# Design review: a helical minibinder for a rubrerythrin domain

A helical protein surface that mixes nonpolar side chains with charged ones poses a problem of fit: a binder must cover the greasy patches without burying an unpaired charge or crowding like charges together. The target here is a rubrerythrin diiron-binding domain-containing protein from unclassified Candidatus Omnitrophota, possibly a single domain of it.

Target sequence: MGKISKPLSKQFKDQLLKLRQEEEVDLYVLGLHYQNDGDLNYFPIEDRRRIKAILHVLVHDTKRHAELLKRIAEYNEK

Starting binder, 93 residues: SILKRILRLLDSPEDTAAFVRRINVRKFLKALLKLIVKEPDEEVLEFVLEELGFGDYYEEFEEFKEEAGKDLSEDEIEDLIEDFVDWLEEEDD

Folding the sequences together gives this model.
């Protein structure tokens, strides 16, 4: 029998938290650009719809990844 | 840096939304595999894979973890990760 339900190792948990923090920073930055059409003025007009679609996909997937990492971190959390 | 990634994607000839999703998923998987190399015991690995929907691939992830645990350079581990992500993308769609 392997080890009984032990908490995640501190090292692994710290690395999960670091990865989660990186996803949350990306989500914050992507969200700022997605919500602020003025930031799109940096790009040519013909590209702005595509850029908005790209931001939408990235915001969605980044949020999903952060939620998955949270569930993993909570597996043995006390 | 995120804006630089978006600029590169605008030059891509592929369907932008699908291409962007694939790149973002690949980035996430690579980061996860680097984390798996370092520490998870068998119970933790099994839980992680079930949460991510990769439970059917447990044996393949165990083989990856064992191979990555050998005396490999950082570059060799990165190559192993790239190969495994390529395999996963082909199998999991």

All structures here are computed, and every effect on binding is a prediction rather than a measurement. Mutations are always in the binder, and each variant is compared with the parent, the best design up to that point.

## Helices 2 and 3 and the target's two ends

In this model, L7E, K27T, E43L and F47Y together appear to leave the binder no better or worse at binding the target. Neither the starting design nor this variant docks in a reliable position, so there are no contacts to interpret. The starting design remains the parent.

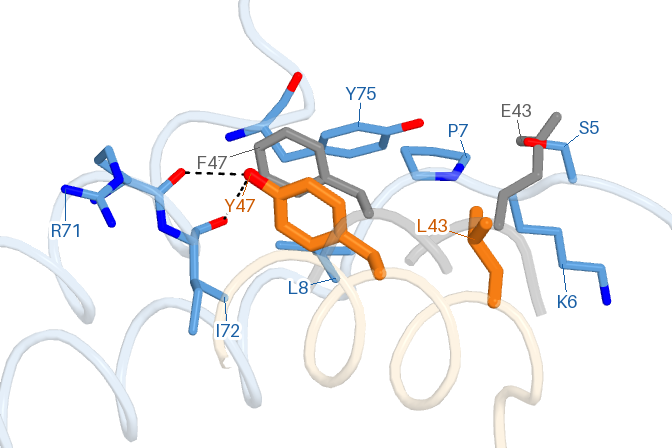
F47Y and E43L, with old side chains in gray, new ones in orange, and target residues including Ser5, Leu8, Ile72 and Tyr75 in blue. Here and below, any dashes link polar atoms that lie close in one sampled model; some don't hold up in repeat predictions, and the text doesn't count them.

R21K with L35V, both on helix 2, greatly strengthens predicted binding. The binder now takes a defined position, with its Val35 against target Phe12, Gln15 and Leu19 and its Lys21 grazing target Val57 and Asp61. The smaller valine may fit this largely nonpolar patch better, but neither mutation is tested alone. Both carry forward.

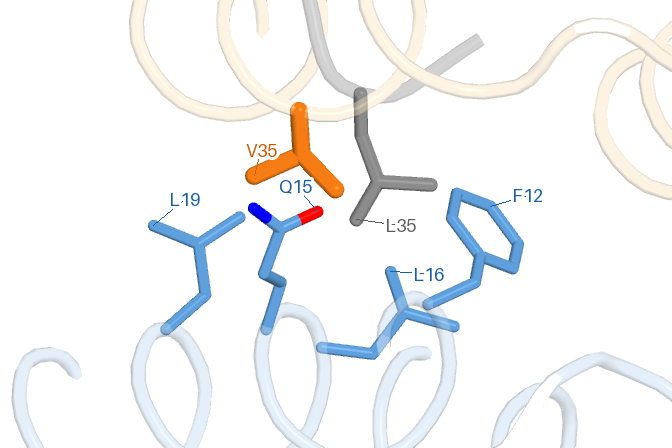
L35V beside target Phe12, Gln15, Leu16 and Leu19.

Judged against the parent, F47V on helix 3 confers diminished predicted binding. Binder Phe47 spans target Gly2, Ile4, Ile72 and Tyr75; valine keeps Ile4 and Tyr75 and reaches Met1 but gives up the others. A salt bridge from binder Asp41 to target Lys6 also goes. The broad ring probably bridges the target's two ends better, and it stays.

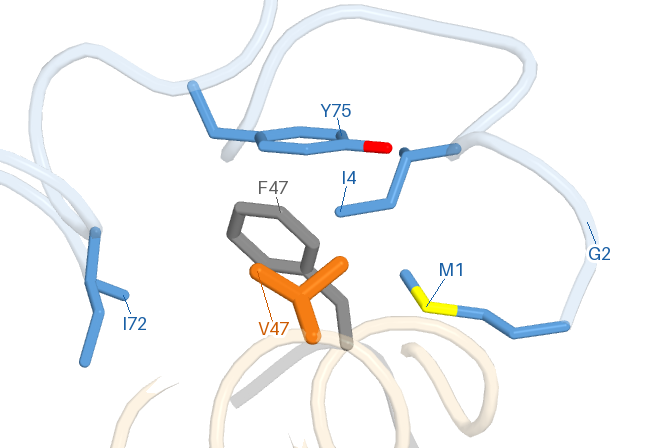
F47V among target Met1, Gly2, Ile4, Ile72 and Tyr75.

With E51M, one turn along helix 3, binding rises, per model. Binder Glu51 pairs with target Arg71 and touches Ile72, whereas methionine lies against both. Flexible nonpolar packing seems worth more here than the salt bridge, even though binder Phe47 loses target Ile72. This variant becomes the parent.

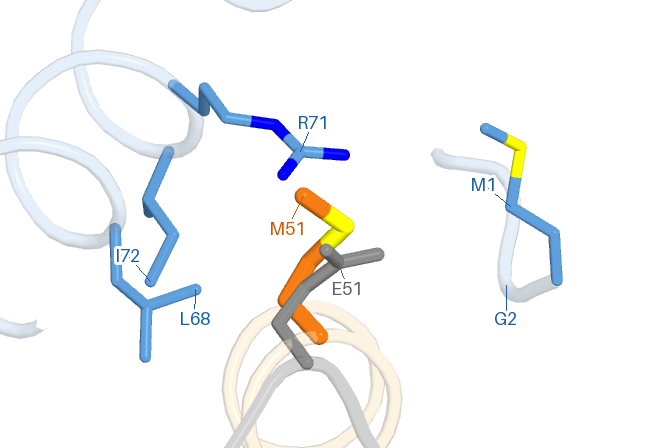
E51M near target Leu68, Arg71 and Ile72.

In this model, K21R, V35L, L49K and L52S appear to leave the binder far worse at binding. Binder Leu35 meets target Leu16 in place of Leu19, Ser52 only brushes the target Leu68 that leucine covers, and Lys49 has no steady partner. Binder Asn24 also loses its hydrogen bond to target Asp61. Undoing the earlier helix 2 pair is a plausible cause, though the polar helix 3 substitutions may contribute. None is kept.

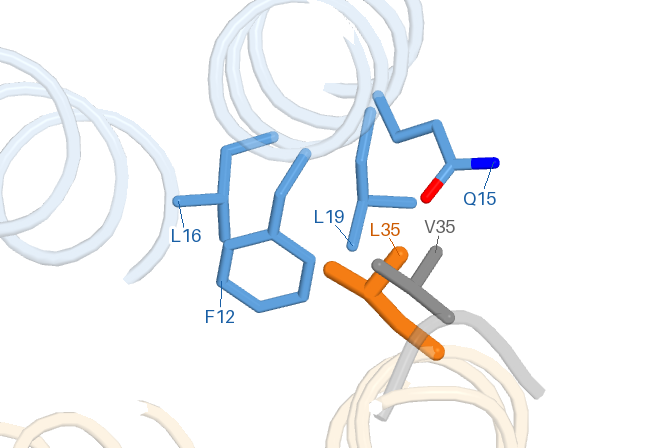
V35L with target Phe12, Gln15, Leu16 and Leu19.

The combination T16P, I36A, L45M and L52I strengthens modelled binding. Binder Pro16 gains target Ile54 and Ala36 gains target Phe12, while Ile52 makes only light contact and Met45 none that lasts. Binder Glu39 now hydrogen-bonds to target Ser9, and binder Lys21 no longer crowds the like charge of target Arg64. Binder Val35 loses target Leu19, so that contact seems dispensable. Credit cannot be divided, and all four mutations enter the parent.

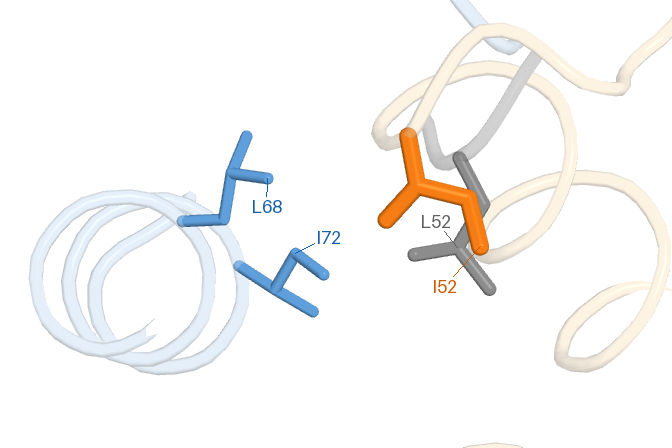
L52I next to target Leu68 and Ile72.

## Helix 2 opposite target Asp61 and His65

Against the parent, V25S confers no real change in predicted binding. Binder Val25 only skims target Asp61 and His65, and serine adds a hydrogen bond to Asp61. That bond may just repay the cost of displacing water. The parent keeps valine.

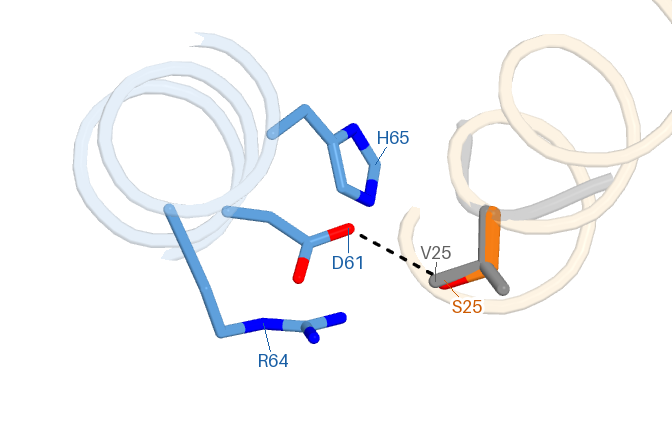
V25S facing target Asp61, Arg64 and His65.

With V25P, binding drops sharply, per model. Proline still brushes target His65, but binder Ile6 and Val20 both lose target Ile54. Since serine is tolerated, the likely problem is the backbone: proline lacks an amide hydrogen and can distort the middle of a helix, unlike binder Pro16 at the helix's start. The variant is dropped.

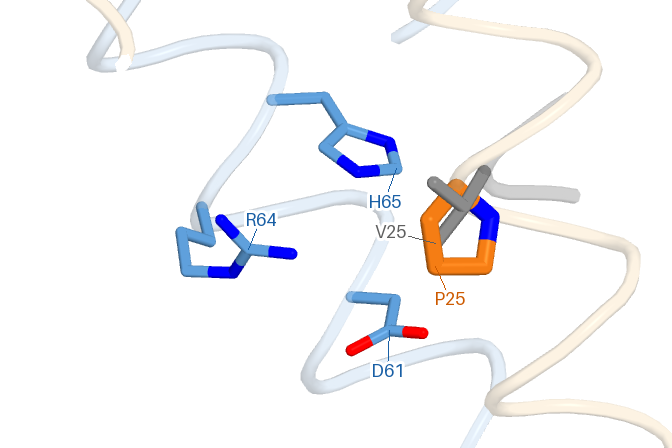
V25P facing target Asp61, Arg64 and His65.

## Aromatic and aliphatic packing across the binding face

In this model, L3F, A17R, F28R and E39F appear to leave the binder far worse at binding, with no dependable docking position. In the parent, Phe28 rests on target His65, Leu68 and Leu69, and Glu39 bonds to target Ser9. Arginine would bring charge to that mostly nonpolar patch, and Phe39 cannot make the side-chain hydrogen bond. Any of the four may contribute, and the parent stands.

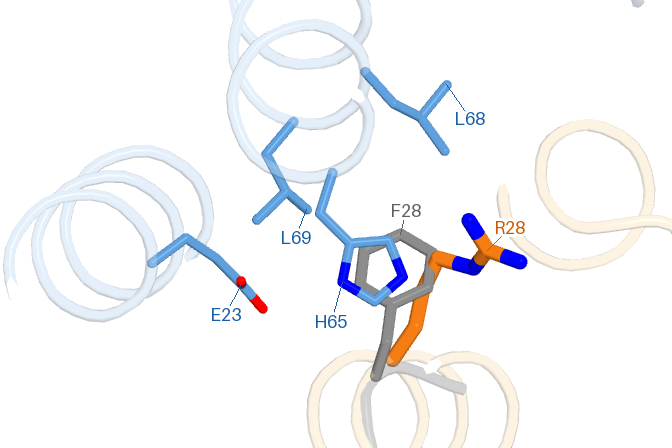
F28R with target Glu23, His65, Leu68 and Leu69.

The set L3F, I6L, L32F and F47W weakens predicted binding. Binder Phe3 extends to target His33 and Asp39, and Trp47 adds a hydrogen bond to the backbone of target Gly2. However, binder Phe28, Ala31 and Ala36 lose target Leu68, Leu19 and Phe12, respectively. The larger rings may win local contacts while unseating helix 2. The set is discarded.

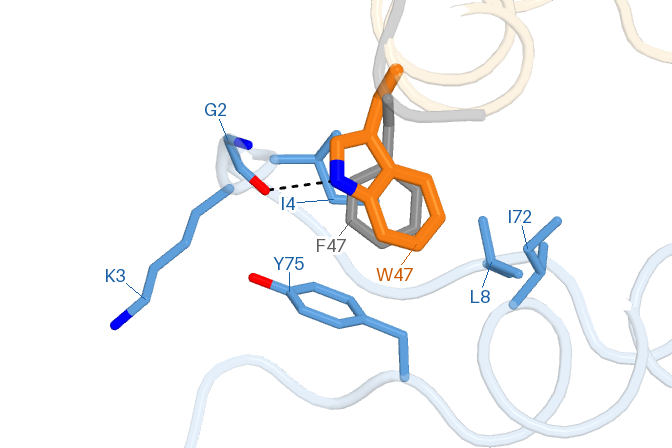
F47W among target Gly2, Lys3, Ile4, Leu8, Ile72 and Tyr75.

Judged against the parent, F28H with V48L confers greatly diminished predicted binding, and the complex becomes ill-defined. Histidine is smaller and more polar than the phenylalanine lying on the target's leucines, while leucine adds bulk where binder Val48 meets target Phe12. Either could spoil the fit, and neither is kept.

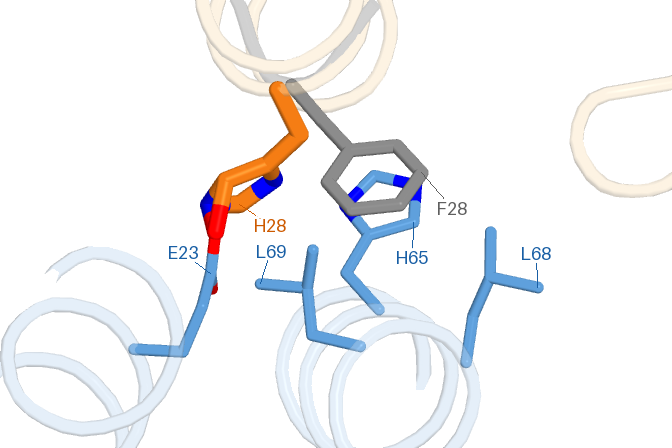
F28H with target Glu23, His65, Leu68 and Leu69.

With K21L, N24R, F28S and V35L, binding falls steeply, per model, and the binder again cannot be placed reliably. The variant removes binder Lys21's salt bridge to target Asp61 and the Phe28 ring, adds charge beside target Leu58, and enlarges the side chain facing target Phe12. These effects cannot be separated. The parent is unchanged.

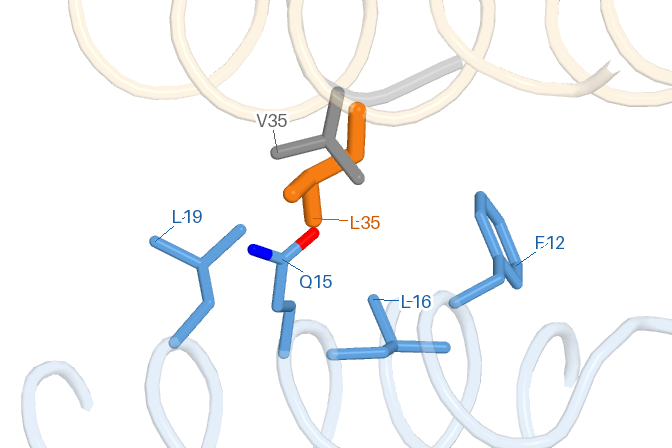
V35L alongside target Phe12, Gln15, Leu16 and Leu19.

## Helix 1 and the flanks of the interface

In this model, L3Q and I6E appear to leave the binder no better or worse at binding. The parent's Leu3 covers target Phe43, and its Ile6 covers target Ile51, Ile54 and Leu55. In the variant, helix 1 seems to relocate: Gln3 has no steady partner, Glu6 forms a salt bridge with target Arg64, and binder Ile2 meets target Leu68. The new contacts may offset those lost. Neither mutation carries forward.

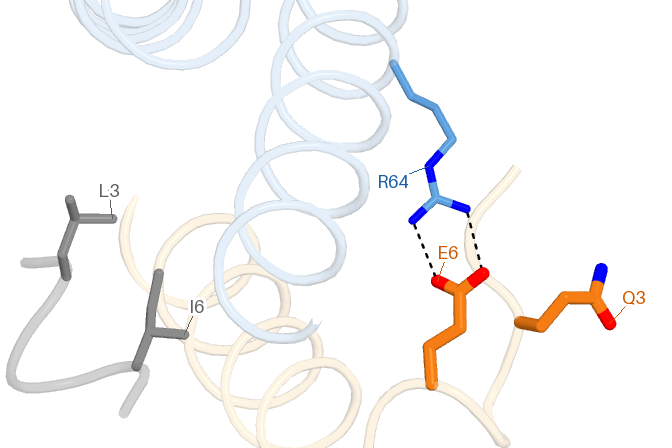
I6E and L3Q with target Arg64, the old binder overlaid on the new pose.

Together, L10D, F28L, F47I and M51W greatly weaken predicted binding and leave no trustworthy docked structure. Binder Leu10 normally lies against target Asp47, Arg50 and Ile51, where an aspartate risks repulsion from Asp47. The other mutations remove two phenyl rings and put a bulky side chain by target Arg71 and Ile72. No single cause is isolated, and the parent stays.

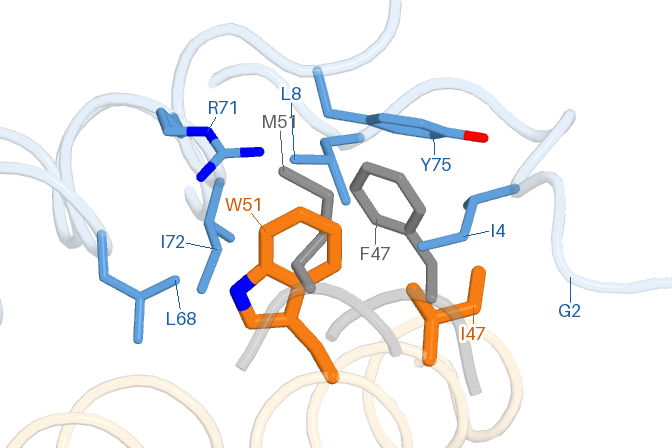
F47I and M51W near target Ile4, Leu8, Arg71, Ile72 and Tyr75.

Relative to the parent, D15M with K21I confers essentially no change in modelled binding. Binder Ile21 keeps contact with target Val57 but cannot pair with Asp61, and binder Met15, in a loop, just reaches target Arg50. The salt bridge thus appears nonessential. The variant is not adopted.

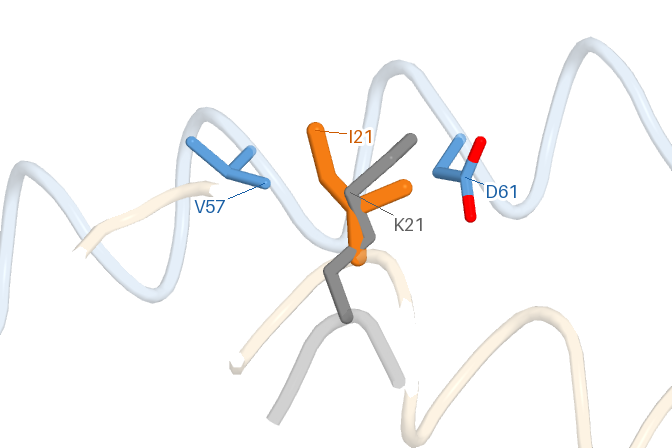
K21I beside target Val57 and Asp61.

With L7A, binding rises, per model. Alanine still touches target Phe43, as leucine does, while binder Leu3 gains target Leu40 and Leu55 and binder Lys4 gains target Tyr42. The shorter side chain probably lets helix 1 settle closer, improving its neighbors' packing. This variant becomes the parent.

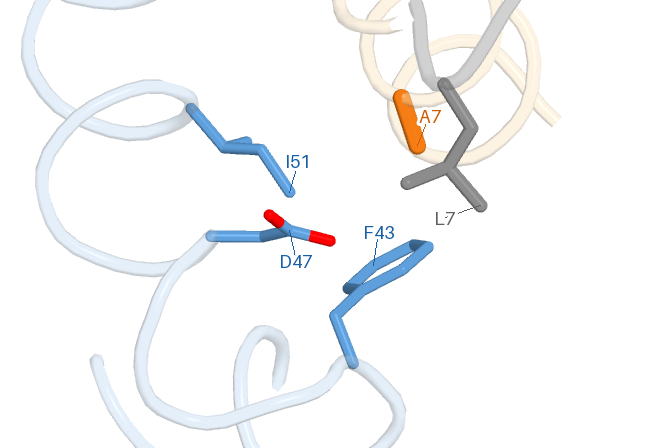
L7A near target Phe43, Asp47 and Ile51.

In this model, E50T on helix 3 appears to leave binding about where it is. Threonine sits against target Gly2, which glutamate only grazes, while binder Lys21 loses its salt bridge to target Asp61. These changes may cancel or simply matter little. The parent keeps Glu50.

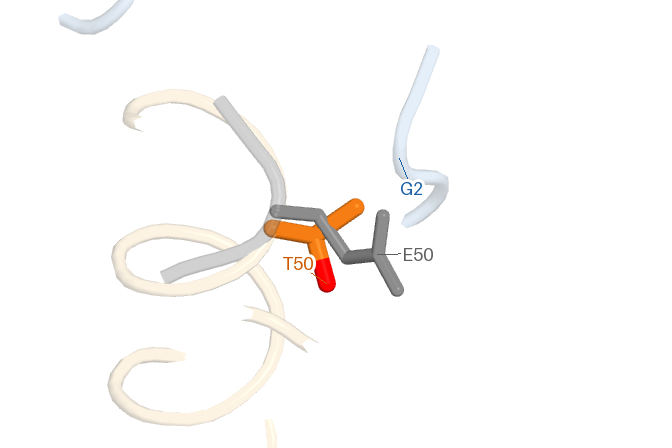
E50T beside target Gly2.

## The whole interface

The best design is the L7A variant, which also carries T16P, R21K, L35V, I36A, L45M, E51M and L52I. It is predicted to bind far better than the starting design, and its interface is modelled with confidence.

Final sequence: SILKRIARLLDSPEDPAAFVKRINVRKFLKALLKVAVKEPDEEVMEFVLEMIGFGDYYEEFEEFKEEAGKDLSEDEIEDLIEDFVDWLEEEDD

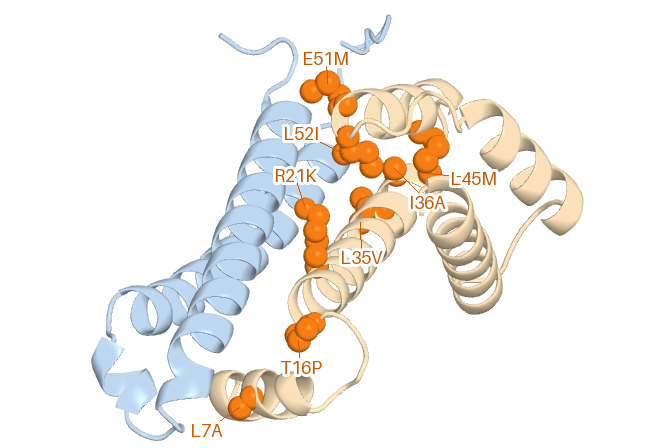
The final complex, with the target in pale blue, the binder in pale orange, and side chains that differ from the start as orange spheres.

The predictions favor a mostly nonpolar face spread over three binder helices, with side-chain size matched to each patch. On helix 1, they favor a small alanine at position 7 against target Phe43, with binder Leu3, Ile6 and Leu10 packing nearby, although polar residues at 3 and 6 are tolerated in another arrangement. On helix 2, they favor Phe28 against target His65, Leu68 and Leu69, and a compact Val35 against target Phe12 and Gln15. Every variant that replaces either fares far worse, though always with other mutations present. On helix 3, they favor aromatic Phe47 between target Ile4 and Tyr75, and flexible, nonpolar Met51 along target Arg71 and Ile72.

Polar contacts from binder positions 21 and 25 to target Asp61 appear optional. The predictions argue against proline in the middle of helix 2, against shrinking Phe47 and, less certainly, against replacing Phe28, restoring Leu35 or adding several large rings at once.